# Minibinder variants against a bacterial pyrophosphokinase

The target was bacterial 2-amino-4-hydroxy-6-hydroxymethyldihydropteridine pyrophosphokinase.

Target sequence: MVKAYIGIGSNKGNRKKNICRALELLQKSGQKIVGVASIYETAPYGYKKQNKFLNTAAIIETSVSPEKLLEIAKNIEKDIGRRNTFRWGPREIDIDILFYGRRIVRQRDLIIPHKDLHNRLFVLIPLAEISPQFVHPVLKIKIMEILKNIWSKNE

Starting binder, the initial parent: MLEIAKAVILLKKGDDLKLLFAVRKDGLYAIVDDGERKIEKEIKDRKDLEKIVEEYKKKGFKAKVFEMREE

The predicted pose of the binder on its target:
Amino acid sequence: MVKAYIGIGSNKGNRKKNICRALELLQKSGQKIVGVASIYETAPYGYKKQNKFLNTAAIIETSVSPEKLLEIAKNIEKDIGRRNTFRWGPREIDIDILFYGRRIVRQRDLIIPHKDLHNRLFVLIPLAEISPQFVHPVLKIKIMEILKNIWSKNE
Amino acid sequence: MLEIAKAVILLKKGDDLKLLFAVRKDGLYAIVDDGERKIEKEIKDRKDLEKIVEEYKKKGFKAKVFEMREE
């Protein structure tokens, strides 16, 4: 069993319901949810007029490969899009694999850890809530230290 | 049940970093989390949250607002 860290966001539809449904579907797929952060409402990246995002992070225990976990995440994204009363595509939810244990994965459609996550407060704040002492496998520093660095840069 | 934070504020004094956030449960609560401990306090409104921020500023913390507000 490996602990994976999952980012979940929504900026369309019933955003909280979409996030809760994504967590439910993750569990139904055989992943054990062992921690979930609060939901954080964030401004759209760079644009104030778009819908605000709701973002959270979860820790799951998984025995499937990173590639299979990505497939599961993509299927959940599509399923939640189809559950709306409109014929819109699966845009109501974004599910990202942030970490897969301490592994470094660099494939065409799958990069773990994400190169920019250390610059993204909407990822780091939920992560710091649930796992502030987790060491980034590339940067070799704790999530809380990454937050300190962002603070220093933005001053 | 997942809770939506109504405010998120970073508090920093040297190496001491804390997350201050407000959530609605059966009331409005301010939570200060430093990764090891959480201190939860029921508050009435945003002005009470601002008072908590001012208390930390008096202790030498600097504050940066990440996000705020559900209308």

Every structure and binding outcome below came from prediction, not measurement.

## M1Y and E3L

M1Y with E3L was predicted to be deleterious. In the binder's N-terminal loop, Met1 had grazed target Lys16, and Glu3 had shared a backbone hydrogen bond with target Ile39. The design could not be placed reliably, and since leucine can form the same bond, these contacts did not explain the decline.

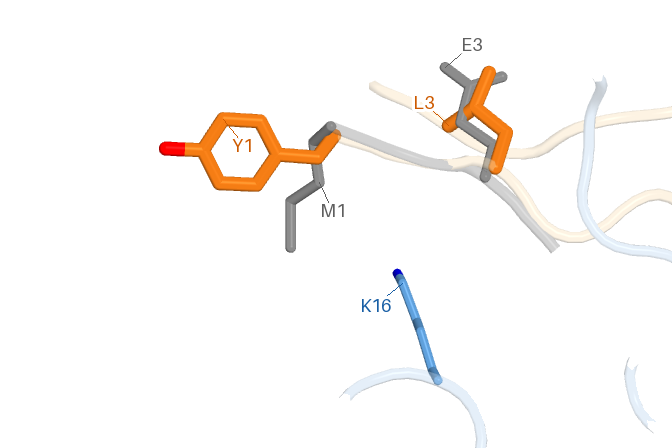
E3L and M1Y with target Lys16, showing old side chains in gray, new ones in orange and the target in blue. In every panel, a dashed line is a polar contact in that particular model; the discussion ignores those that don't recur across predictions.

## F21P and E70I

Combining F21P and E70I was computed to be strongly unfavorable. Binder Phe21, in strand 2, had rested against target Glu129, while binder Glu70 had no consistent partner. No dependable binding mode emerged, possibly because proline removed both the aromatic ring and a backbone hydrogen-bond donor from the strand.

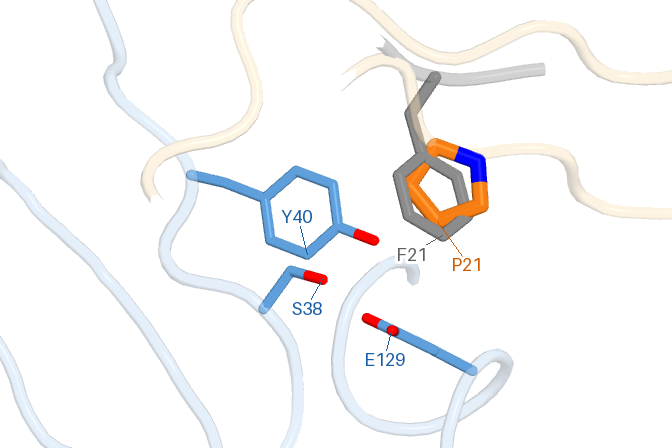
F21P with target Ser38, Tyr40 and Glu129.

## D15S and A63N

The D15S, A63N design greatly underperformed the parent in silico. Binder Asp15, in a loop, had only brushed target Lys148, as binder Ala63 in strand 5 had target Trp151. The new placement was uncertain, and such light contacts did not account for the loss.

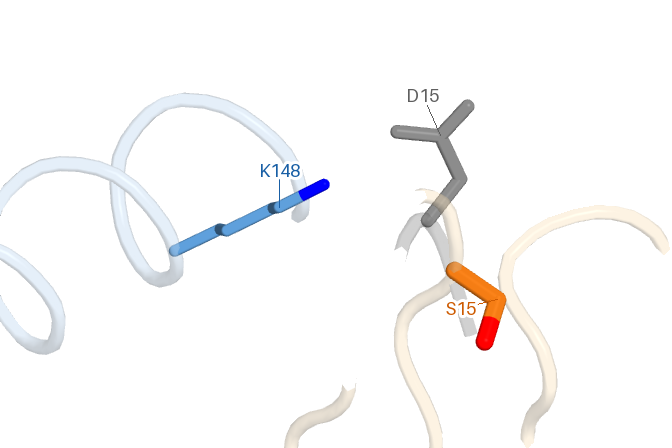
D15S with target Lys148.

## L2F and K62M

L2F with K62M was expected to reduce affinity. Binder Leu2 had nestled among target Cys20, Leu23, Val36 and Ile39, and binder Lys62 had lain against target Trp151. Phenylalanine may have been too bulky for leucine's hydrophobic site, although no trustworthy complex was available to show this.

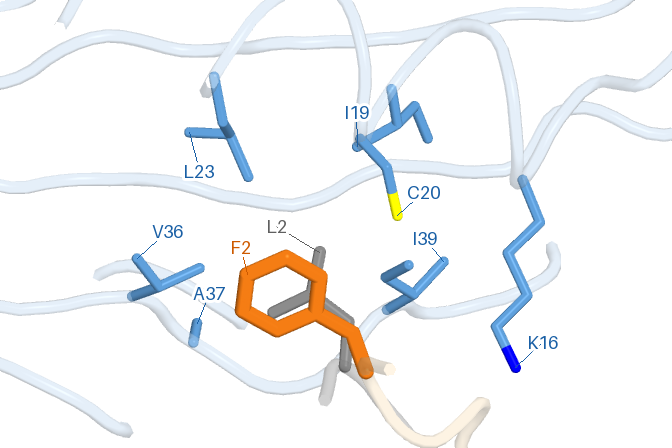
L2F with target residues including Cys20, Leu23, Val36 and Ile39.

## K12F and F66V

With K12F and F66V, the design was expected to be a much weaker binder. Binder Lys12, in strand 1, had contacted target Lys148 and Trp151, and binder Phe66, in strand 5, had covered target Leu121 and Ile125. The new contacts were uncertain; either a rigid ring at 12 or a short side chain at 66 could have spoiled the fit.

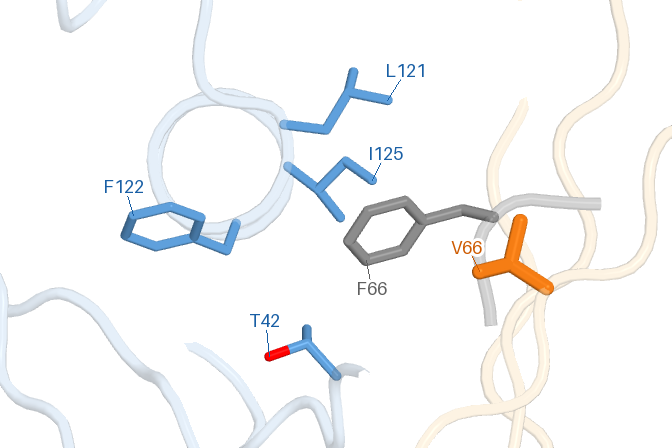
F66V overlaid on the parent's pose, with target Thr42, Leu121, Phe122 and Ile125.

## D15S and A63S

Pairing D15S with A63S was predicted to be highly deleterious. The marginal contacts with target Lys148 and Trp151 again offered little explanation, and the binding mode was unresolved. The recurring D15S removed a negative charge near that lysine, but both designs containing it also made binder position 63 polar.

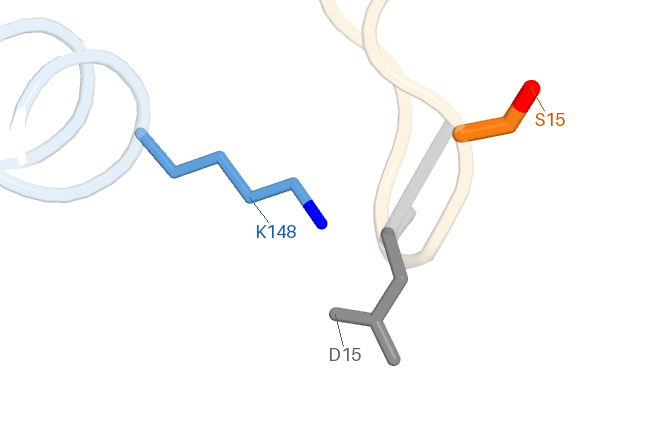
D15S overlaid on the parent's pose, with target Lys148.

## E3N and L10R

E3N with L10R underperformed in silico. Binder Glu3 had bonded to target Ile39 through its backbone, and binder Leu10, in strand 1, had leaned on target Trp151. Arginine may have suited that largely nonpolar spot less well, but its position could not be established.

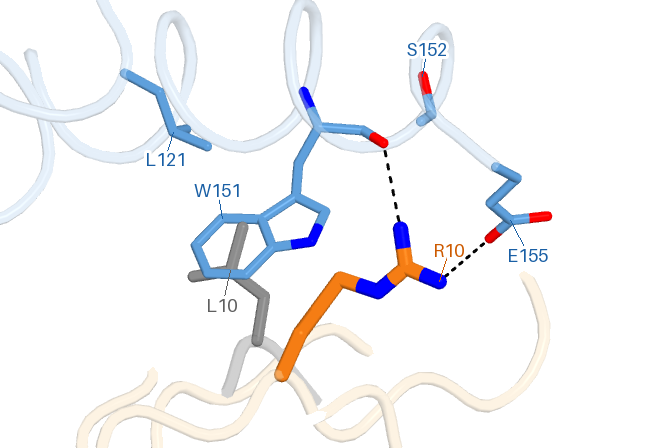
L10R with target Leu121, Trp151, Ser152 and Glu155.

## E3N and L17F

E3N with L17F was expected to enhance affinity, and this design became the parent. Binder Asn3 kept the backbone bond to target Ile39 and added contact with target Ser38. In strand 2, binder Phe17 met target Met144, Leu147 and Lys148, as leucine had, perhaps covering them more fully. Binder Lys38 also gained a hydrogen bond to the backbone of target Glu129. Neither change was tested alone.

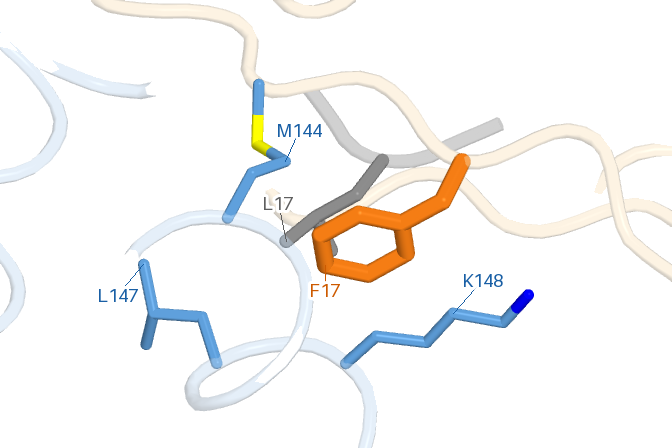
L17F with target Met144, Leu147 and Lys148.

## K12I and K62M

Together, K12I and K62M were computed to be very unfavorable. Both binder lysines had lain against target Trp151, and the design had no reliable placement without them. Lysine offers an aromatic ring both a flexible hydrocarbon chain and a positive charge, which may be why nonpolar replacements fell short.

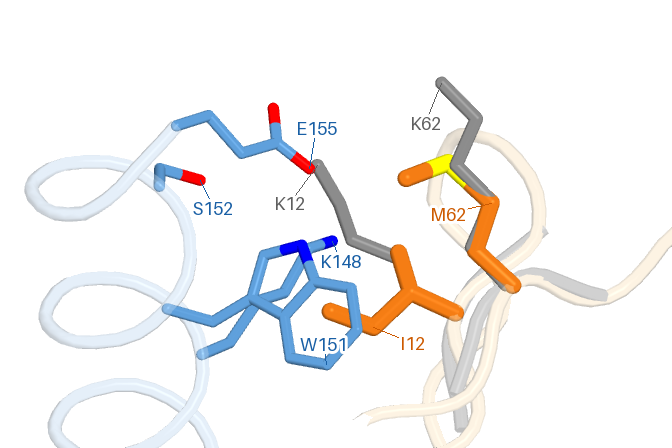
K12I and K62M overlaid on the parent's pose, with target Lys148, Trp151, Ser152 and Glu155.

## L10V and E36Q

L10V with E36Q was expected to reduce affinity sharply. Binder Val10 still reached target Trp151, while binder loop residue 36 kept a faint contact with target Gln133 but left Lys142. Binder Asp15 lost its salt bridge and backbone hydrogen bond to target Lys148, and binder Lys62 left Trp151, suggesting a looser fit along that target helix.

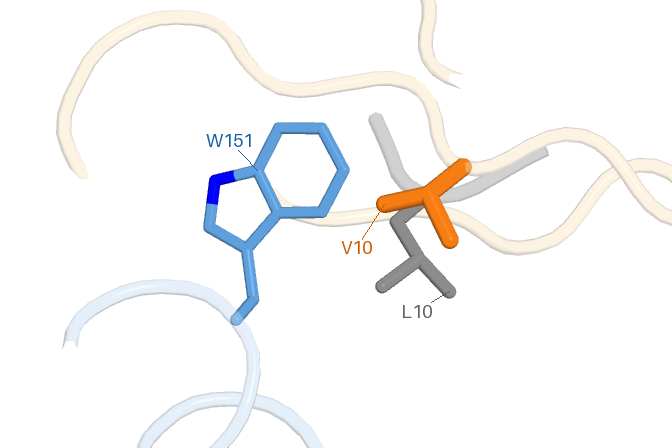
L10V with target Trp151.

## D34F and A63I

The D34F, A63I design underperformed by a wide margin in silico. In a binder loop, Asp34 had skimmed target Met144, whereas Phe34 engaged target Ala128, Glu129, Pro132 and Met144. Binder Ile63 stayed marginal to target Trp151. The added packing may have been outweighed by binder Gly35 losing its backbone hydrogen bond to target Gln133 and binder Arg69 approaching the like-charged target Lys52.

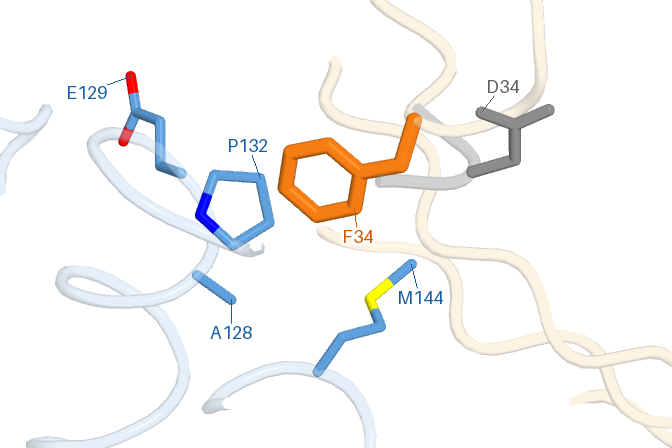
D34F with target Ala128, Glu129, Pro132 and Met144.

## F17E

F17E alone was predicted to be severely deleterious. The binder's ring had covered target Met144, Leu147 and Lys148, and no convincing complex was obtained with glutamate. A carboxylate is costly to strip of water, so this patch probably needed a hydrophobic partner despite the nearby lysine.

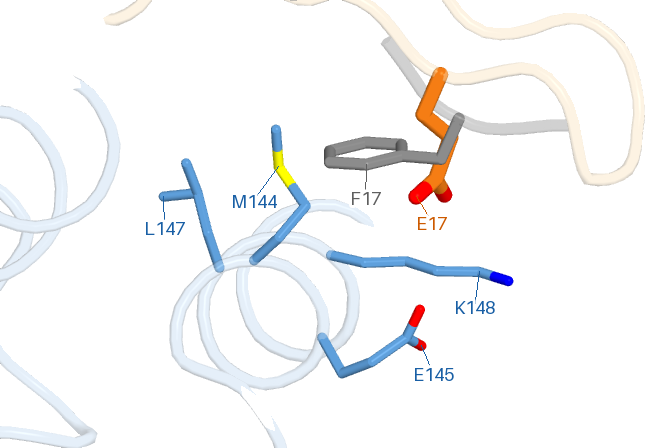
F17E with target Met144, Glu145, Leu147 and Lys148.

## E67M

E67M was computed to be favorable and was carried forward. Binder Glu67, in strand 5, had made no lasting contact, whereas methionine lay against target Tyr40 and Glu41. The gain plausibly came from offering the tyrosine nonpolar surface while removing a negative charge near the target glutamate.

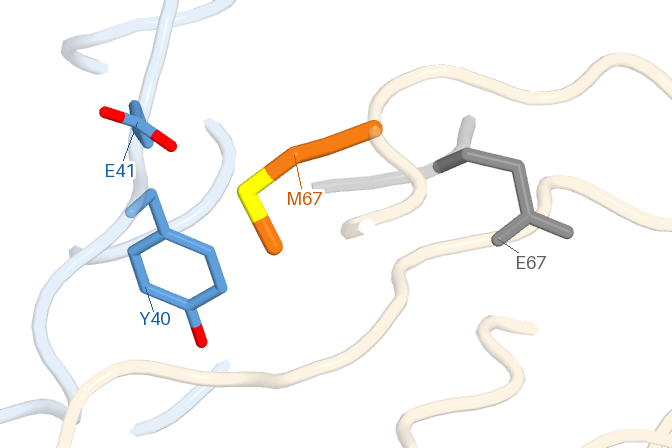
E67M with target Tyr40 and Glu41.

## G35M

The G35M design was expected to be a far weaker binder. Binder Gly35 had hydrogen-bonded through its backbone to target Gln133, but methionine found no stable partner. Binder Phe66 and Met67 also lost contact with target Ile125 and Tyr40, respectively. The loop may have required a backbone shape that glycine adopts most easily.

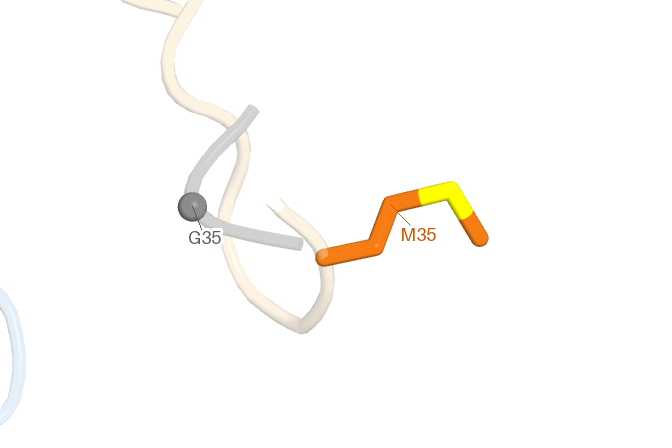
G35M with the parent overlaid on the new pose and no target residue near enough to draw.

## L10R and E36D

L10R with E36D was predicted to be deleterious. Binder Arg10 retained contact with target Trp151 and added a salt bridge to target Glu155, while binder Asp36 preserved a hydrogen bond to target Gln133. However, binder Leu2, Ile4 and Lys12 lost interactions with target Lys16, Leu54 and Lys148, respectively, and the new bridge apparently did not compensate.

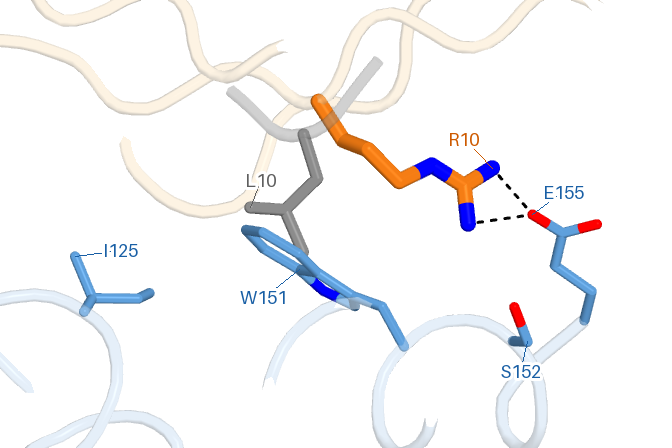
L10R with target Ile125, Trp151, Ser152 and Glu155.

## V8A and L10M

V8A with L10M outperformed the parent in silico and replaced it. In strand 1, binder Ala8 kept target Tyr40 but gave up Ile125, while binder Met10 reached target Leu121 as well as Trp151. Binder Lys64 gained a hydrogen bond to the Trp151 backbone, though some contacts elsewhere lapsed. Methionine's flexible reach may have helped, as may the room freed by alanine.

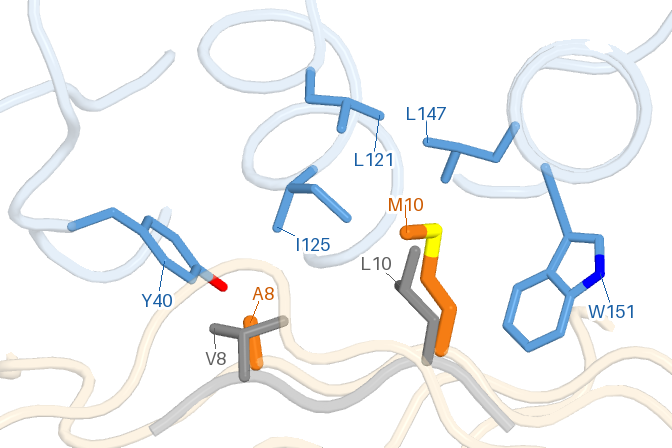
L10M and V8A with target Tyr40, Leu121, Ile125, Leu147 and Trp151.

## K64W and R69N

K64W with R69N was predicted to be neutral and was not kept. In strand 5, binder Trp64 contacted target Ile150, Trp151 and Asn154 but lacked lysine's hydrogen bonding to the target backbone. Binder Asn69 only grazed target Glu41, formerly arginine's salt-bridge partner. Broader packing may have offset these polar losses.

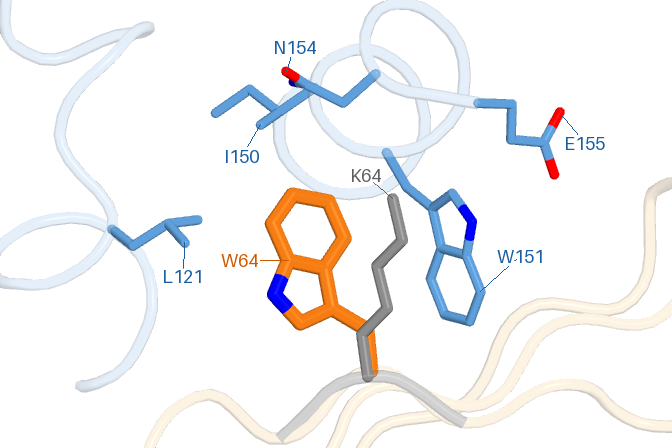
K64W with target residues including Ile150, Trp151 and Asn154.

## F66L and R69D

F66L with R69D was expected to leave affinity about unchanged, so the parent stood. Binder Leu66 held target Leu121 and Ile125 but no longer reached Thr42 or Phe122. Binder Asp69 replaced the salt bridge to target Glu41 with a like-charge approach. The contacts did not make clear why this cost so little.

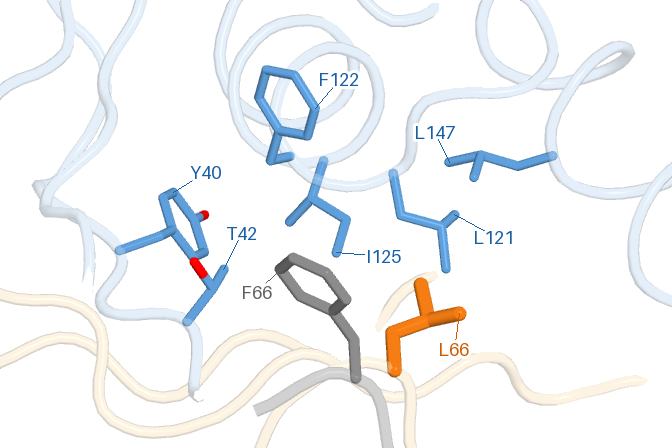
F66L with target residues including Thr42, Leu121, Phe122 and Ile125.

## L19I and F66L

The L19I, F66L design was expected to be a stronger binder, and both changes were retained. Binder Ile19, in strand 2, kept target Met144 and Leu147, while binder Leu66 again narrowed its contacts to target Leu121 and Ile125. Binder Leu2 and Ile4 regained interactions with target Lys16 and Leu54, and binder Phe21 reached target Ala128, although binder Lys38 lost its hydrogen bond to target Glu129. This suggested better overall seating, attributable to neither change alone.

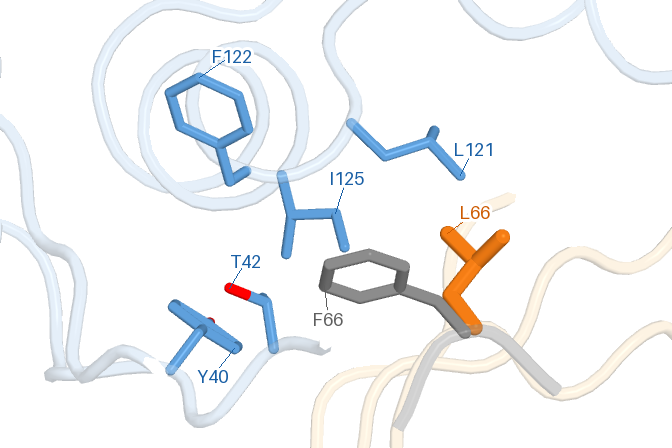
F66L with target Tyr40, Thr42, Leu121, Phe122 and Ile125.

## What the predictions favor

The best design carried E3N, V8A, L10M, L17F, L19I, F66L and E67M. It far outperformed the start in silico, with a confidently modelled interface.

Final sequence: MLNIAKAAIMLKKGDDFKILFAVRKDGLYAIVDDGERKIEKEIKDRKDLEKIVEEYKKKGFKAKVLMMREE

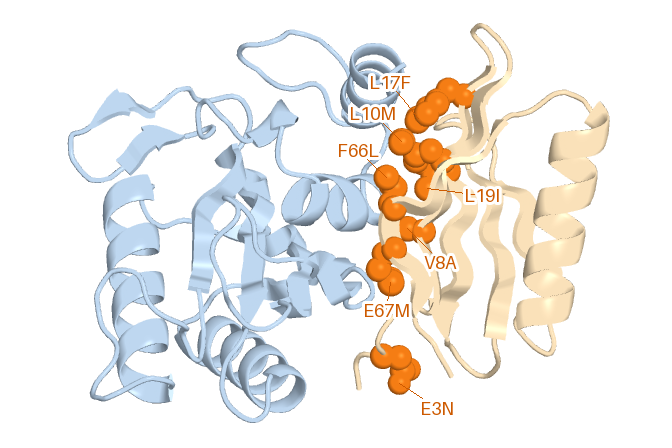
The final complex, with the target pale blue, the binder pale orange and side chains differing from the start as orange spheres.

The predictions favored a hydrophobic binder sheet against the target's helices: Phe17 and Ile19 on target Met144 and Leu147, Met10 on target Leu147 and Trp151, Leu66 on target Leu121 and Ile125, and Phe21 on target Ala128 and Glu129. Binder Ala8 and Met67 extended this surface to target Tyr40. Single changes supported nonpolar side chains over glutamate at binder positions 17 and 67, and glycine over methionine at 35; the other changes were assessed only in pairs.

Around this core, the favored binder placed Leu2 in a hydrophobic site, bonded the backbone of residues 3 and 5 to target Ile39, and set Lys12, Lys62 and Lys64 against target Trp151. Binder Asp15, Glu36 and Arg69 formed salt bridges with target Lys148, Lys142 and Glu41, respectively, though the last appeared dispensable. Among paired changes, the predictions disfavored binders with proline at 21, valine at 10 or 66, arginine at 10, phenylalanine at 2, serine at 15, nonpolar residues at 12 or 62, or any tested replacement of Ala63.